# Side-chain requirements of a minibinder against rubrerythrin

The target was rubrerythrin from Eubacteriales, a member of a non-heme iron protein family associated with oxidative stress defence. The sequence used may represent a single domain.

Target sequence: MPDSELDILKTAIVNEMEALQFYILAAQLVKDPETKEAFTFLADEEEMHKDRLTGLYRKIAHNQPVGEVLIEETPSPHIFEPGKAKPESSSLEVSLFHICILMEKASIDFYRQAAENSRREEVKALCRQLADWENSHLEILQRIYDHLKEEWWRQQGFSAA

The site was largely helical. Hydrophobic target residues, including F22, L25, L29, L92, I99, L102, M103 and F110, lay alongside polar ones such as D7, N15 and E18. The starting design, a 63-residue minibinder, approached it with two helices.

Starting sequence: RNDGIIRIEDEVKKAAKKLIEEIDDDDDDDDDDDEEKAEKLKRLFKLIENRAERYEKYYARNR

The two are predicted to dock like this:
Amino acid sequence: MPDSELDILKTAIVNEMEALQFYILAAQLVKDPETKEAFTFLADEEEMHKDRLTGLYRKIAHNQPVGEVLIEETPSPHIFEPGKAKPESSSLEVSLFHICILMEKASIDFYRQAAENSRREEVKALCRQLADWENSHLEILQRIYDHLKEEWWRQQGFSAA
Amino acid sequence: RNDGIIRIEDEVKKAAKKLIEEIDDDDDDDDDDDEEKAEKLKRLFKLIENRAERYEKYYARNR
């Protein structure tokens, strides 16, 4: 069996690669430009997460020093300020954001557990940082989702006026 | 812990199935691009399934 640290990183890398693909597809499915920009922003973030995990994986697999991972304490390097998303027809957009929120919750739990279970300080540090990053994504998604749900509800109940 | 993630992934699959059903209901007028939407939704659902299976395997081997 591979090193349990490398198993954490491999699993995380595949998770981030597929999250990237998910957000690209979600951006293609929605029509509202601001919602597309939110998904595109999240896709770019997942690519950065994948790149950091891949870098650490390679350094550990090749037995190299890993000082760079431990110098970063701030969460996400990009803060997306969501504007006012405007729903169109769109139980699709509400449902996509709900799915994304659930996926981010699972990612946060995975990274927190990986940080607790890892024995390498550099893996622990990166996993804690990624958990914080994914939590900032969850906050963005939750705000847009709540706004879209309120707008969808108003269109269903209020549009008769 | 790991049972929390597995429950979340079950909810993700339920939400995806509901989304697919809503597209089928809703697609009367618009659509030439229904086939493109359906293909993209199949790809999203496949990603969701892969992810759920990956978590199940990961936590099974870390028992």

All structures and binding effects described here were computed, and none was measured. Each candidate was made from the incumbent, the best design up to that point, and compared with it. Substitutions always refer to the binder and were made in groups, so their individual roles can only be inferred.

## The contact faces of the two helices

The first candidate combined L44G, Y55Q and Y59I, and predicted affinity decreased sharply. In helix 2, L44 had rested against target F22, L25 and L29, whereas glycine scarcely reached this patch. Q55 lay against target N15 instead of F110, and I59 touched target Q113 without the tyrosine's hydrogen bond. Removing hydrophobic bulk while placing a flexible glycine in a helix probably contributed.

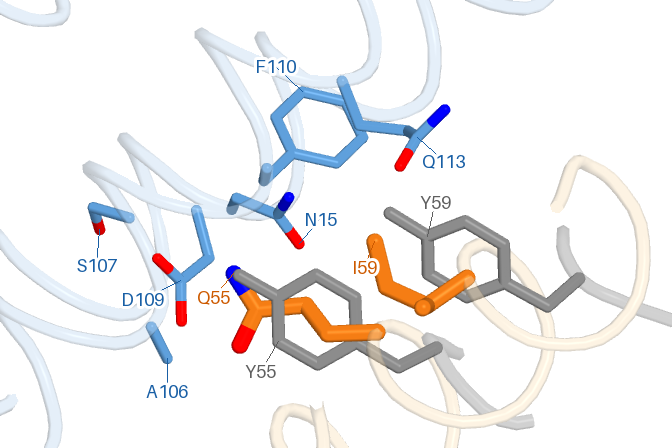
Y55Q and Y59I near target N15, F110 and Q113, with old side chains gray, new ones orange and target residues blue. Only one of the repeated predictions is pictured each time, with dashes for its possible hydrogen bonds; the discussion ignores those that don't recur across predictions.

With R1E, E9V and Y55T, the predicted effect was strongly negative. No reliable binding pose emerged. Binder R1 had made no steady contact and E9 only grazed target A106, so the clearest sacrifice was the ring of Y55 against target F110. Valine and threonine, both β-branched, may also have weakened the helices.

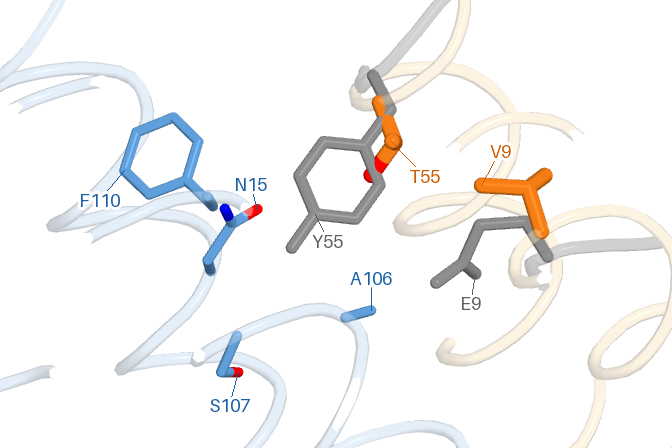
Y55T and E9V near target N15, A106, S107 and F110.

A15G, L19S and R61M gave a much poorer predicted binder, again without a dependable pose. In helix 1, A15 had contacted target I99, and L19 had covered target L92, S95 and L96. Glycine and serine offer little to such a surface, while methionine could not reproduce the salt bridge from R61 to target D7.

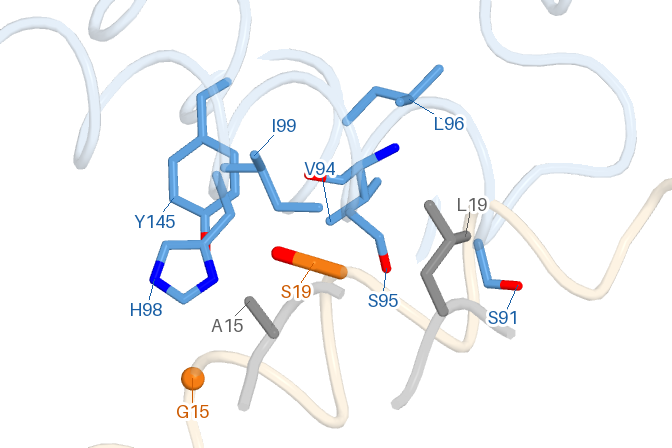
L19S and A15G, laid onto the earlier design's pose, near target S95, L96 and I99.

## The surroundings of target E18 and M103

I8Q, L47I and R51K lowered predicted affinity greatly and left the binder's placement uncertain. I8 had lain against target L102, K105 and A106, and L47 against target E18, Q21 and F22. R51 had contacted target M103 and hydrogen-bonded to its backbone. Glutamine introduced polarity at a nonpolar contact, and even the conservative changes altered branching and hydrogen-bonding geometry.

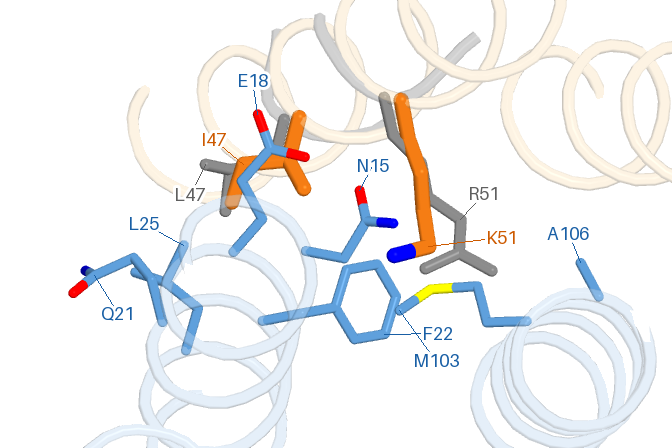
L47I and R51K near target N15, E18, F22 and M103.

For I5V, L47M and R51D, the predicted effect was also strongly negative, and no convincing complex was modelled. Valine shortened the side chain that had met target D109 and F110, and methionine made position 47 more flexible. Aspartate plausibly did the most harm, since it cannot donate the arginine's hydrogen bond and would bring negative charge near target E18.

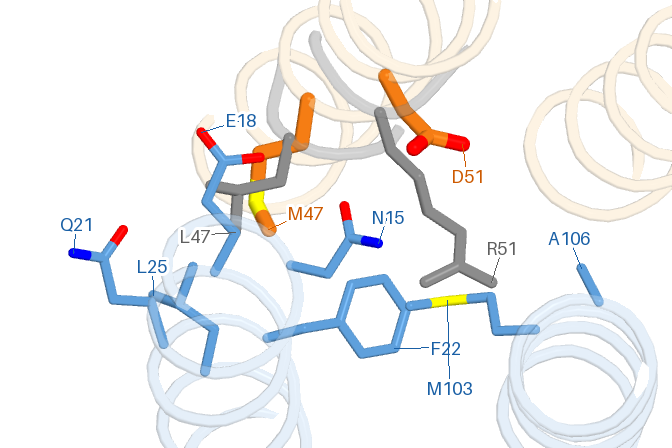
R51D and L47M, laid onto the earlier design's pose, near target E18, F22 and M103.

The candidate carrying E9Q, N50Q and R54T was a far poorer predicted binder. Position 9 remained marginal, and Q50 lost the asparagine's hydrogen bond to target E18. R54 had lain along target T11 and V14, hydrogen-bonded to N15 and formed a salt bridge with E18. Threonine retained only the V14 contact, suggesting that length and charge were both useful here.

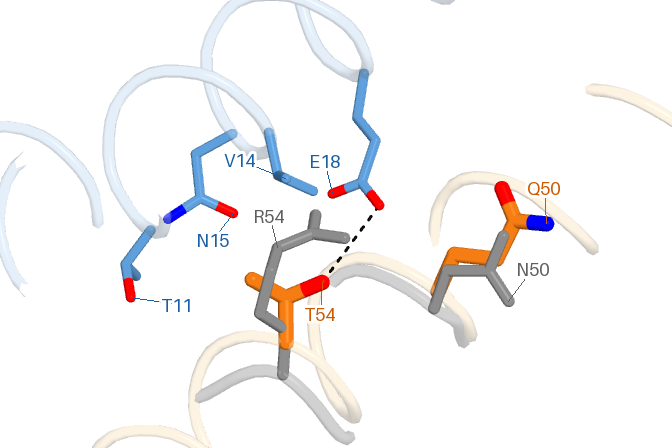
R54T and N50Q near target T11, V14, N15 and E18.

## The N-terminal region and the interface rim

When R1S, K40I and N50R were introduced, predicted affinity increased, and this candidate became the incumbent. The backbone of S1 formed a new hydrogen bond to target Q113. I40 met the same target residues as the lysine, L25, Q28 and L29, with a nonpolar side chain that probably suited the leucines better. R50 replaced a hydrogen bond to target E18 with a salt bridge, and binder D33 paired with target K31.

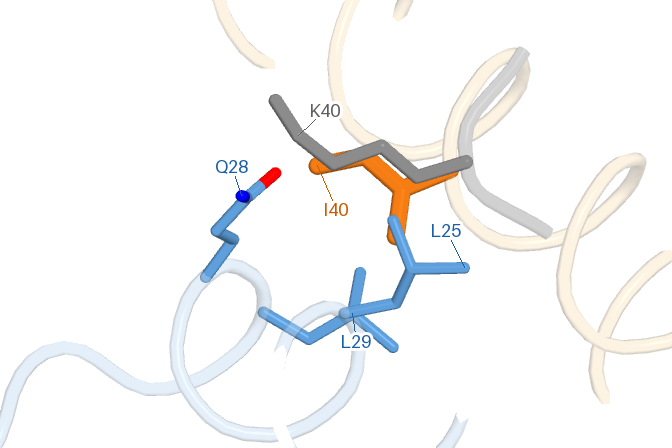
K40I beside target L25, Q28 and L29.

N2S, V12Y and L47Y produced a much poorer predicted binder with no trustworthy pose. N2 had been peripheral, but V12 had sat against target L102 and M103, and L47 against target E18, Q21 and F22. Bulky tyrosines at these positions may have prevented the helices from seating.

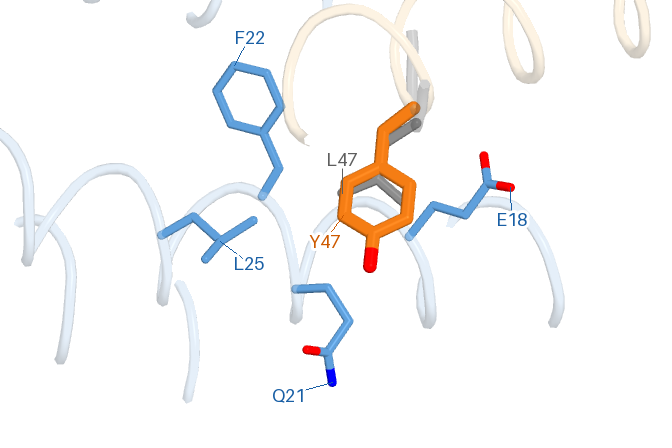
L47Y near target E18, Q21, F22 and L25.

The predicted effect of N2P, E9L and A16M was positive, and all three were carried into the new incumbent. M16 packed against target I99, which alanine had hardly reached. L9 lightly touched target M103 and A106, replacing a charge beside nonpolar surface. P2 remained peripheral, at a helix start where proline is usually tolerated. Binder E11, L41 and I48 gained contacts with target L102, L92 and M103, respectively, although hydrogen bonds from R51 to the M103 backbone and from Y59 to Q113 were lost.

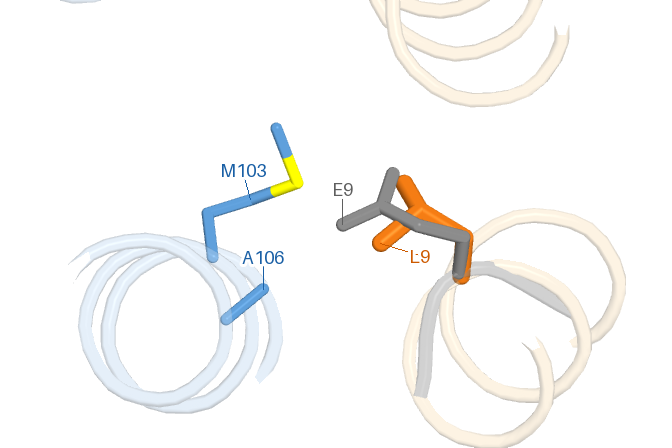
E9L beside target M103 and A106.

## The central contacts

I8L, R50N and R51K caused a large decrease in predicted affinity. L8 missed target L102, which isoleucine had contacted. In this incumbent R50 only brushed target E18, as did its replacement, while R51 hydrogen-bonded to both the side chain and backbone of target N15. Lysine kept the salt bridge to E18 and the M103 contact but lost those bonds, suggesting that charge alone could not replace the guanidinium group.

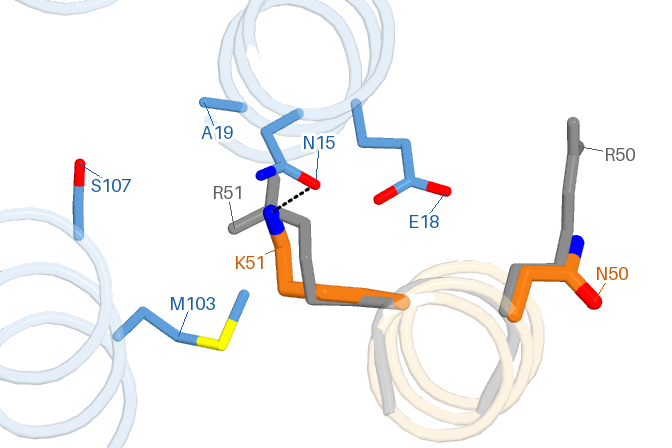
R51K and R50N near target N15, E18 and M103.

Combining E22N, L41T and L47F had a strongly negative predicted effect. Position 22 stayed at the fringe, near target S91. L41 had spanned target L29 and L92, but the smaller, more polar threonine only grazed L29. F47 contacted target L25 in place of F22. Both changes in helix 2 probably loosened its hydrophobic fit.

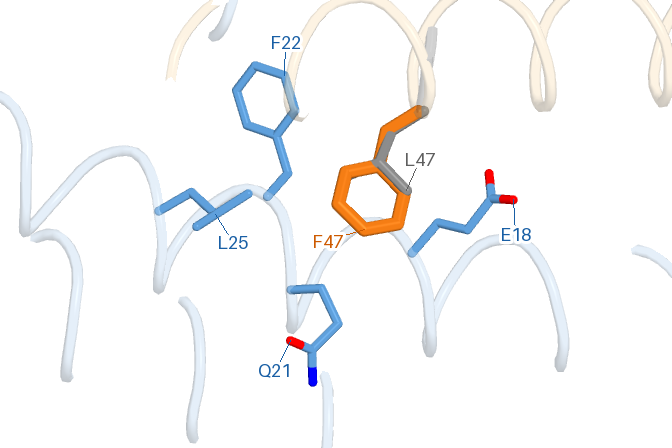
L47F near target E18, Q21, F22 and L25.

With I5F, I8A and I48L, predicted affinity fell steeply. F5 met target A106 instead of D109 and F110. A8 lost target K105 and A106 and scarcely touched L102, and the S1 hydrogen bond disappeared. L48 preserved the contacts with target F22 and M103, which pointed to helix 1 as the likelier source of the decrease.

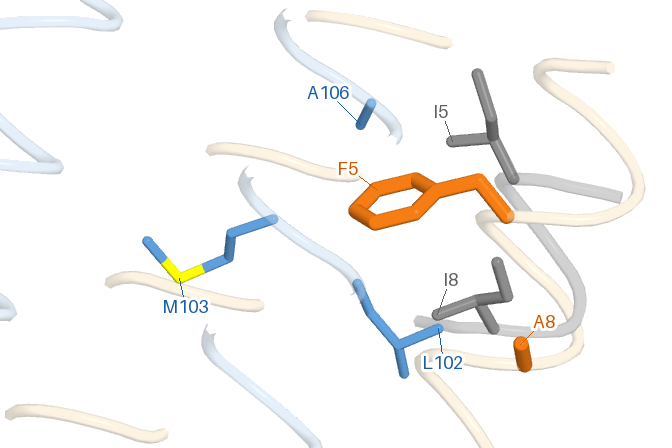
I5F and I8A near target L102, M103 and A106, with the old binder laid onto the new pose.

E35K, L47I and R54L yielded a poorer predicted binder, though the decrease was not large. Position 35 made no steady contact in either form, and I47 kept the leucine's partners. L54 lay against target T11, V14 and N15 but could supply neither the hydrogen bond to N15 nor the salt bridge to E18. Nonpolar bulk apparently replaced only part of the arginine's role.

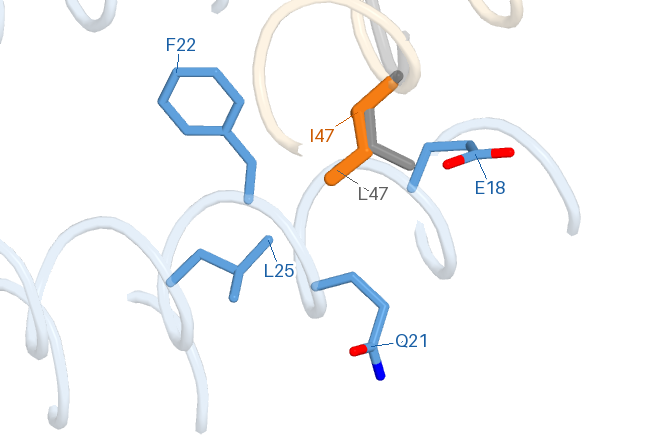
L47I near target E18, Q21, F22 and L25.

The candidate with P2A, I8R and Y55W was a much poorer predicted binder. Position 2 remained peripheral. R8 formed a salt bridge with target D109, but lost L102 and placed its positive charge near target K105. W55 kept target F110 and added contacts with A106 and N15, including a hydrogen bond to the latter. These gains may have been outweighed by repulsion and by the loosening of S1 and I5 from the target.

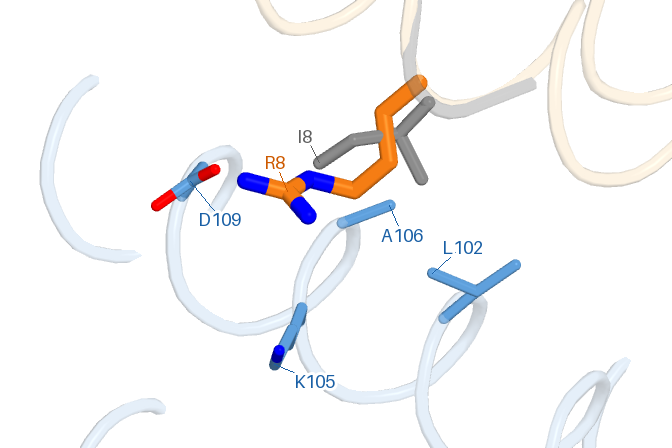
I8R near target L102, K105, A106 and D109.

## The hydrophobic patches and their margins

I5L, V12L and L44F had a large negative effect on predicted binding. L12 additionally reached target I99, and F44 extended beyond target F22 and L25 to A26, L29 and L96. However, L5 exchanged target F110 for A106, and binder L41, I48 and R51 lost interactions with target L92, F22 and N15, respectively. The larger side chains may have displaced their neighbours.

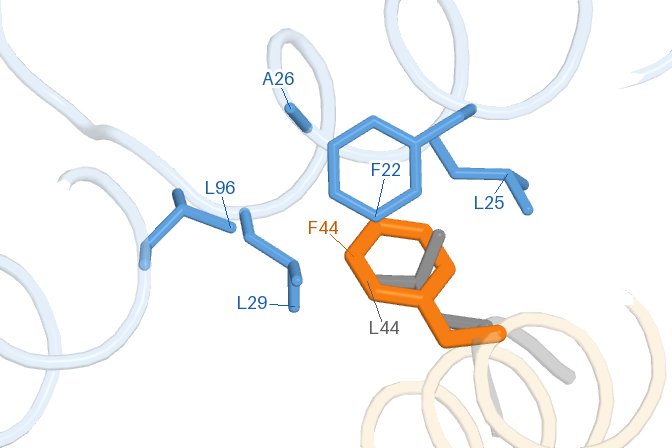
L44F among target F22, L25, A26, L29 and L96.

Predicted affinity decreased markedly with I5M, A15L and Y55W. Each new side chain kept its predecessor's partners, with M5 adding target A106 and L15 adding target H98. Binder S1 lost its hydrogen bond and Y58 its contact with target D7, but these changes did not readily explain so large an effect.

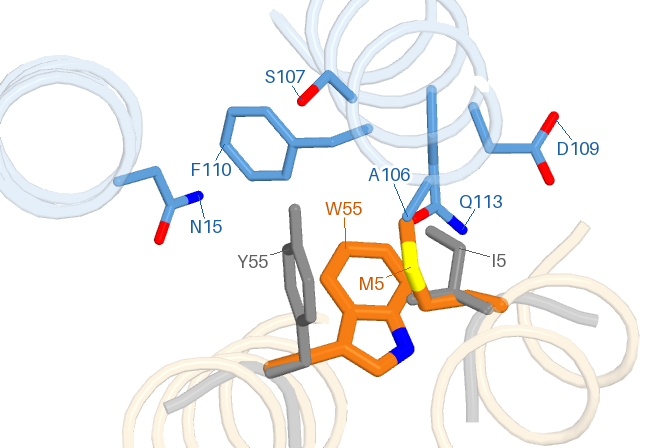
I5M and Y55W near target A106, D109, F110 and Q113.

L19H, L41R and R61T resulted in a far poorer predicted binder. H19 hydrogen-bonded to target S95 and the L92 backbone and reached L96 and I99, placing a polar ring among nonpolar residues. Binder R41 and K37 lost contact with target L92, and T61 gave up the salt bridge to target D7. The new hydrogen bonds presumably did not offset these costs.

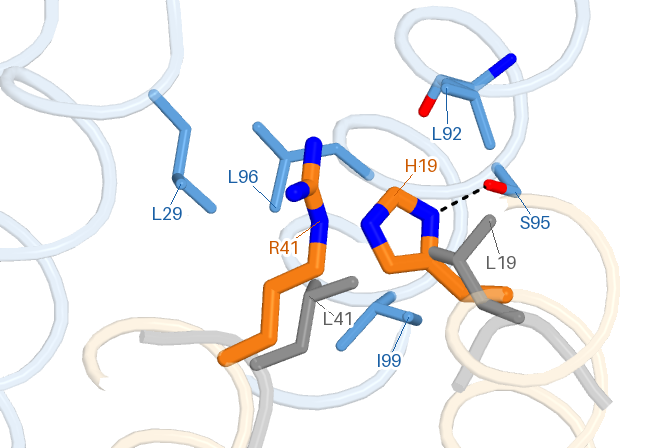
L19H and L41R near target L29, L92, S95, L96 and I99.

For M16V, K37V and L41Y, the predicted effect was strongly negative. V16 still contacted target I99, but V37 and Y41 each retained target L29 while losing L92. Hydrogen bonds from binder R51 to target N15 and from N62 to target D7 were also lost, so altered packing may have shifted helix 2 as a whole.

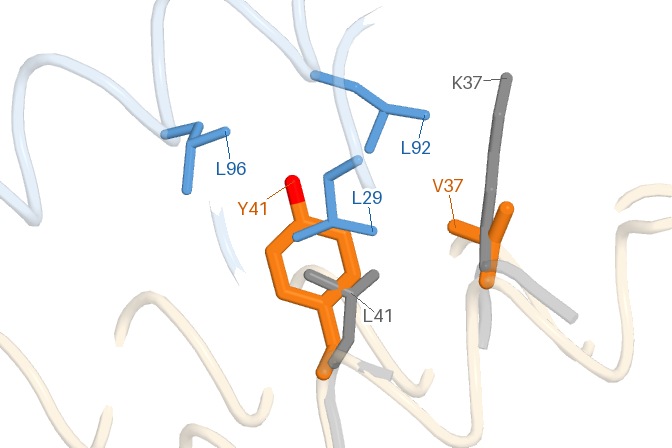
L41Y and K37V near target L29, L92 and L96.

S1T, L47F and R50H decreased predicted affinity substantially. T1 lacked the backbone hydrogen bond to target Q113, and binder I8 lost target K105 and A106. F47 kept the leucine's partners and added target L25, while H50 remained marginal to target E18. Poorer seating of helix 1 was a plausible cause, although the responsible substitution was unclear.

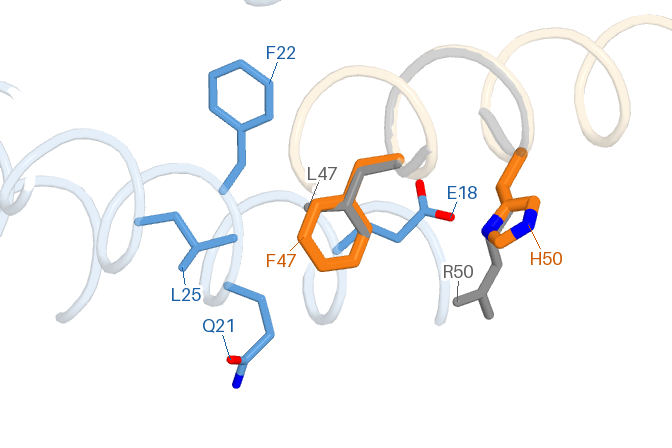
L47F and R50H near target E18, Q21, F22 and L25.

## The interface as a whole

The best design carried R1S, N2P, E9L, A16M, K40I and N50R. It was a far better predicted binder than the starting design, and its interface was modelled with confidence.

Final sequence: SPDGIIRILDEVKKAMKKLIEEIDDDDDDDDDDDEEKAEILKRLFKLIERRAERYEKYYARNR

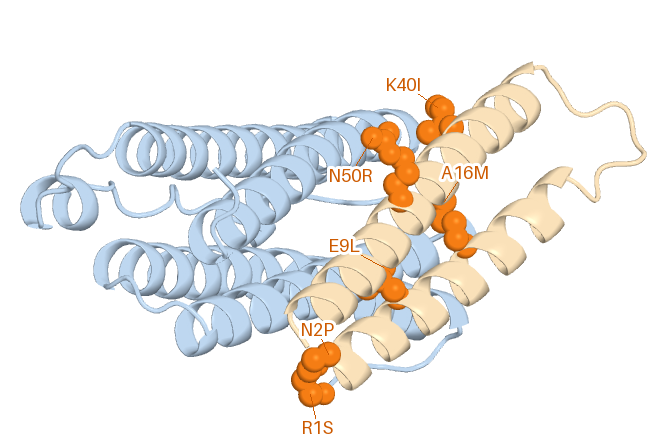
The final complex, with the target pale blue, the binder pale orange and side chains that differ from the start shown as orange spheres.

On helix 1, the predictions favored closely fitting nonpolar side chains: I5 against target F110, I8 and V12 against target L102, A15 and M16 against target I99, and L19 against target L92. On helix 2, they favored aliphatic residues at 40, 41, 44, 47 and 48, covering target F22, L25, L29, L92 and M103, with Y55 and Y58 against target F110.

The favored polar contacts came mainly from arginine. Binder R51 and R54 each combined hydrogen bonding to target N15 with a salt bridge to target E18, and R61 paired with target D7. R50 was retained, but its contact with E18 was marginal in the final model.

Added hydrophobicity appeared most useful at the rim, at positions 9, 16 and 40, although no substitution was tested alone. The predictions argued against replacing R51 or R54, shrinking or adding polarity to the nonpolar core, placing positive charge beside target K105, and enlarging side chains that already fitted, even where this created new contacts.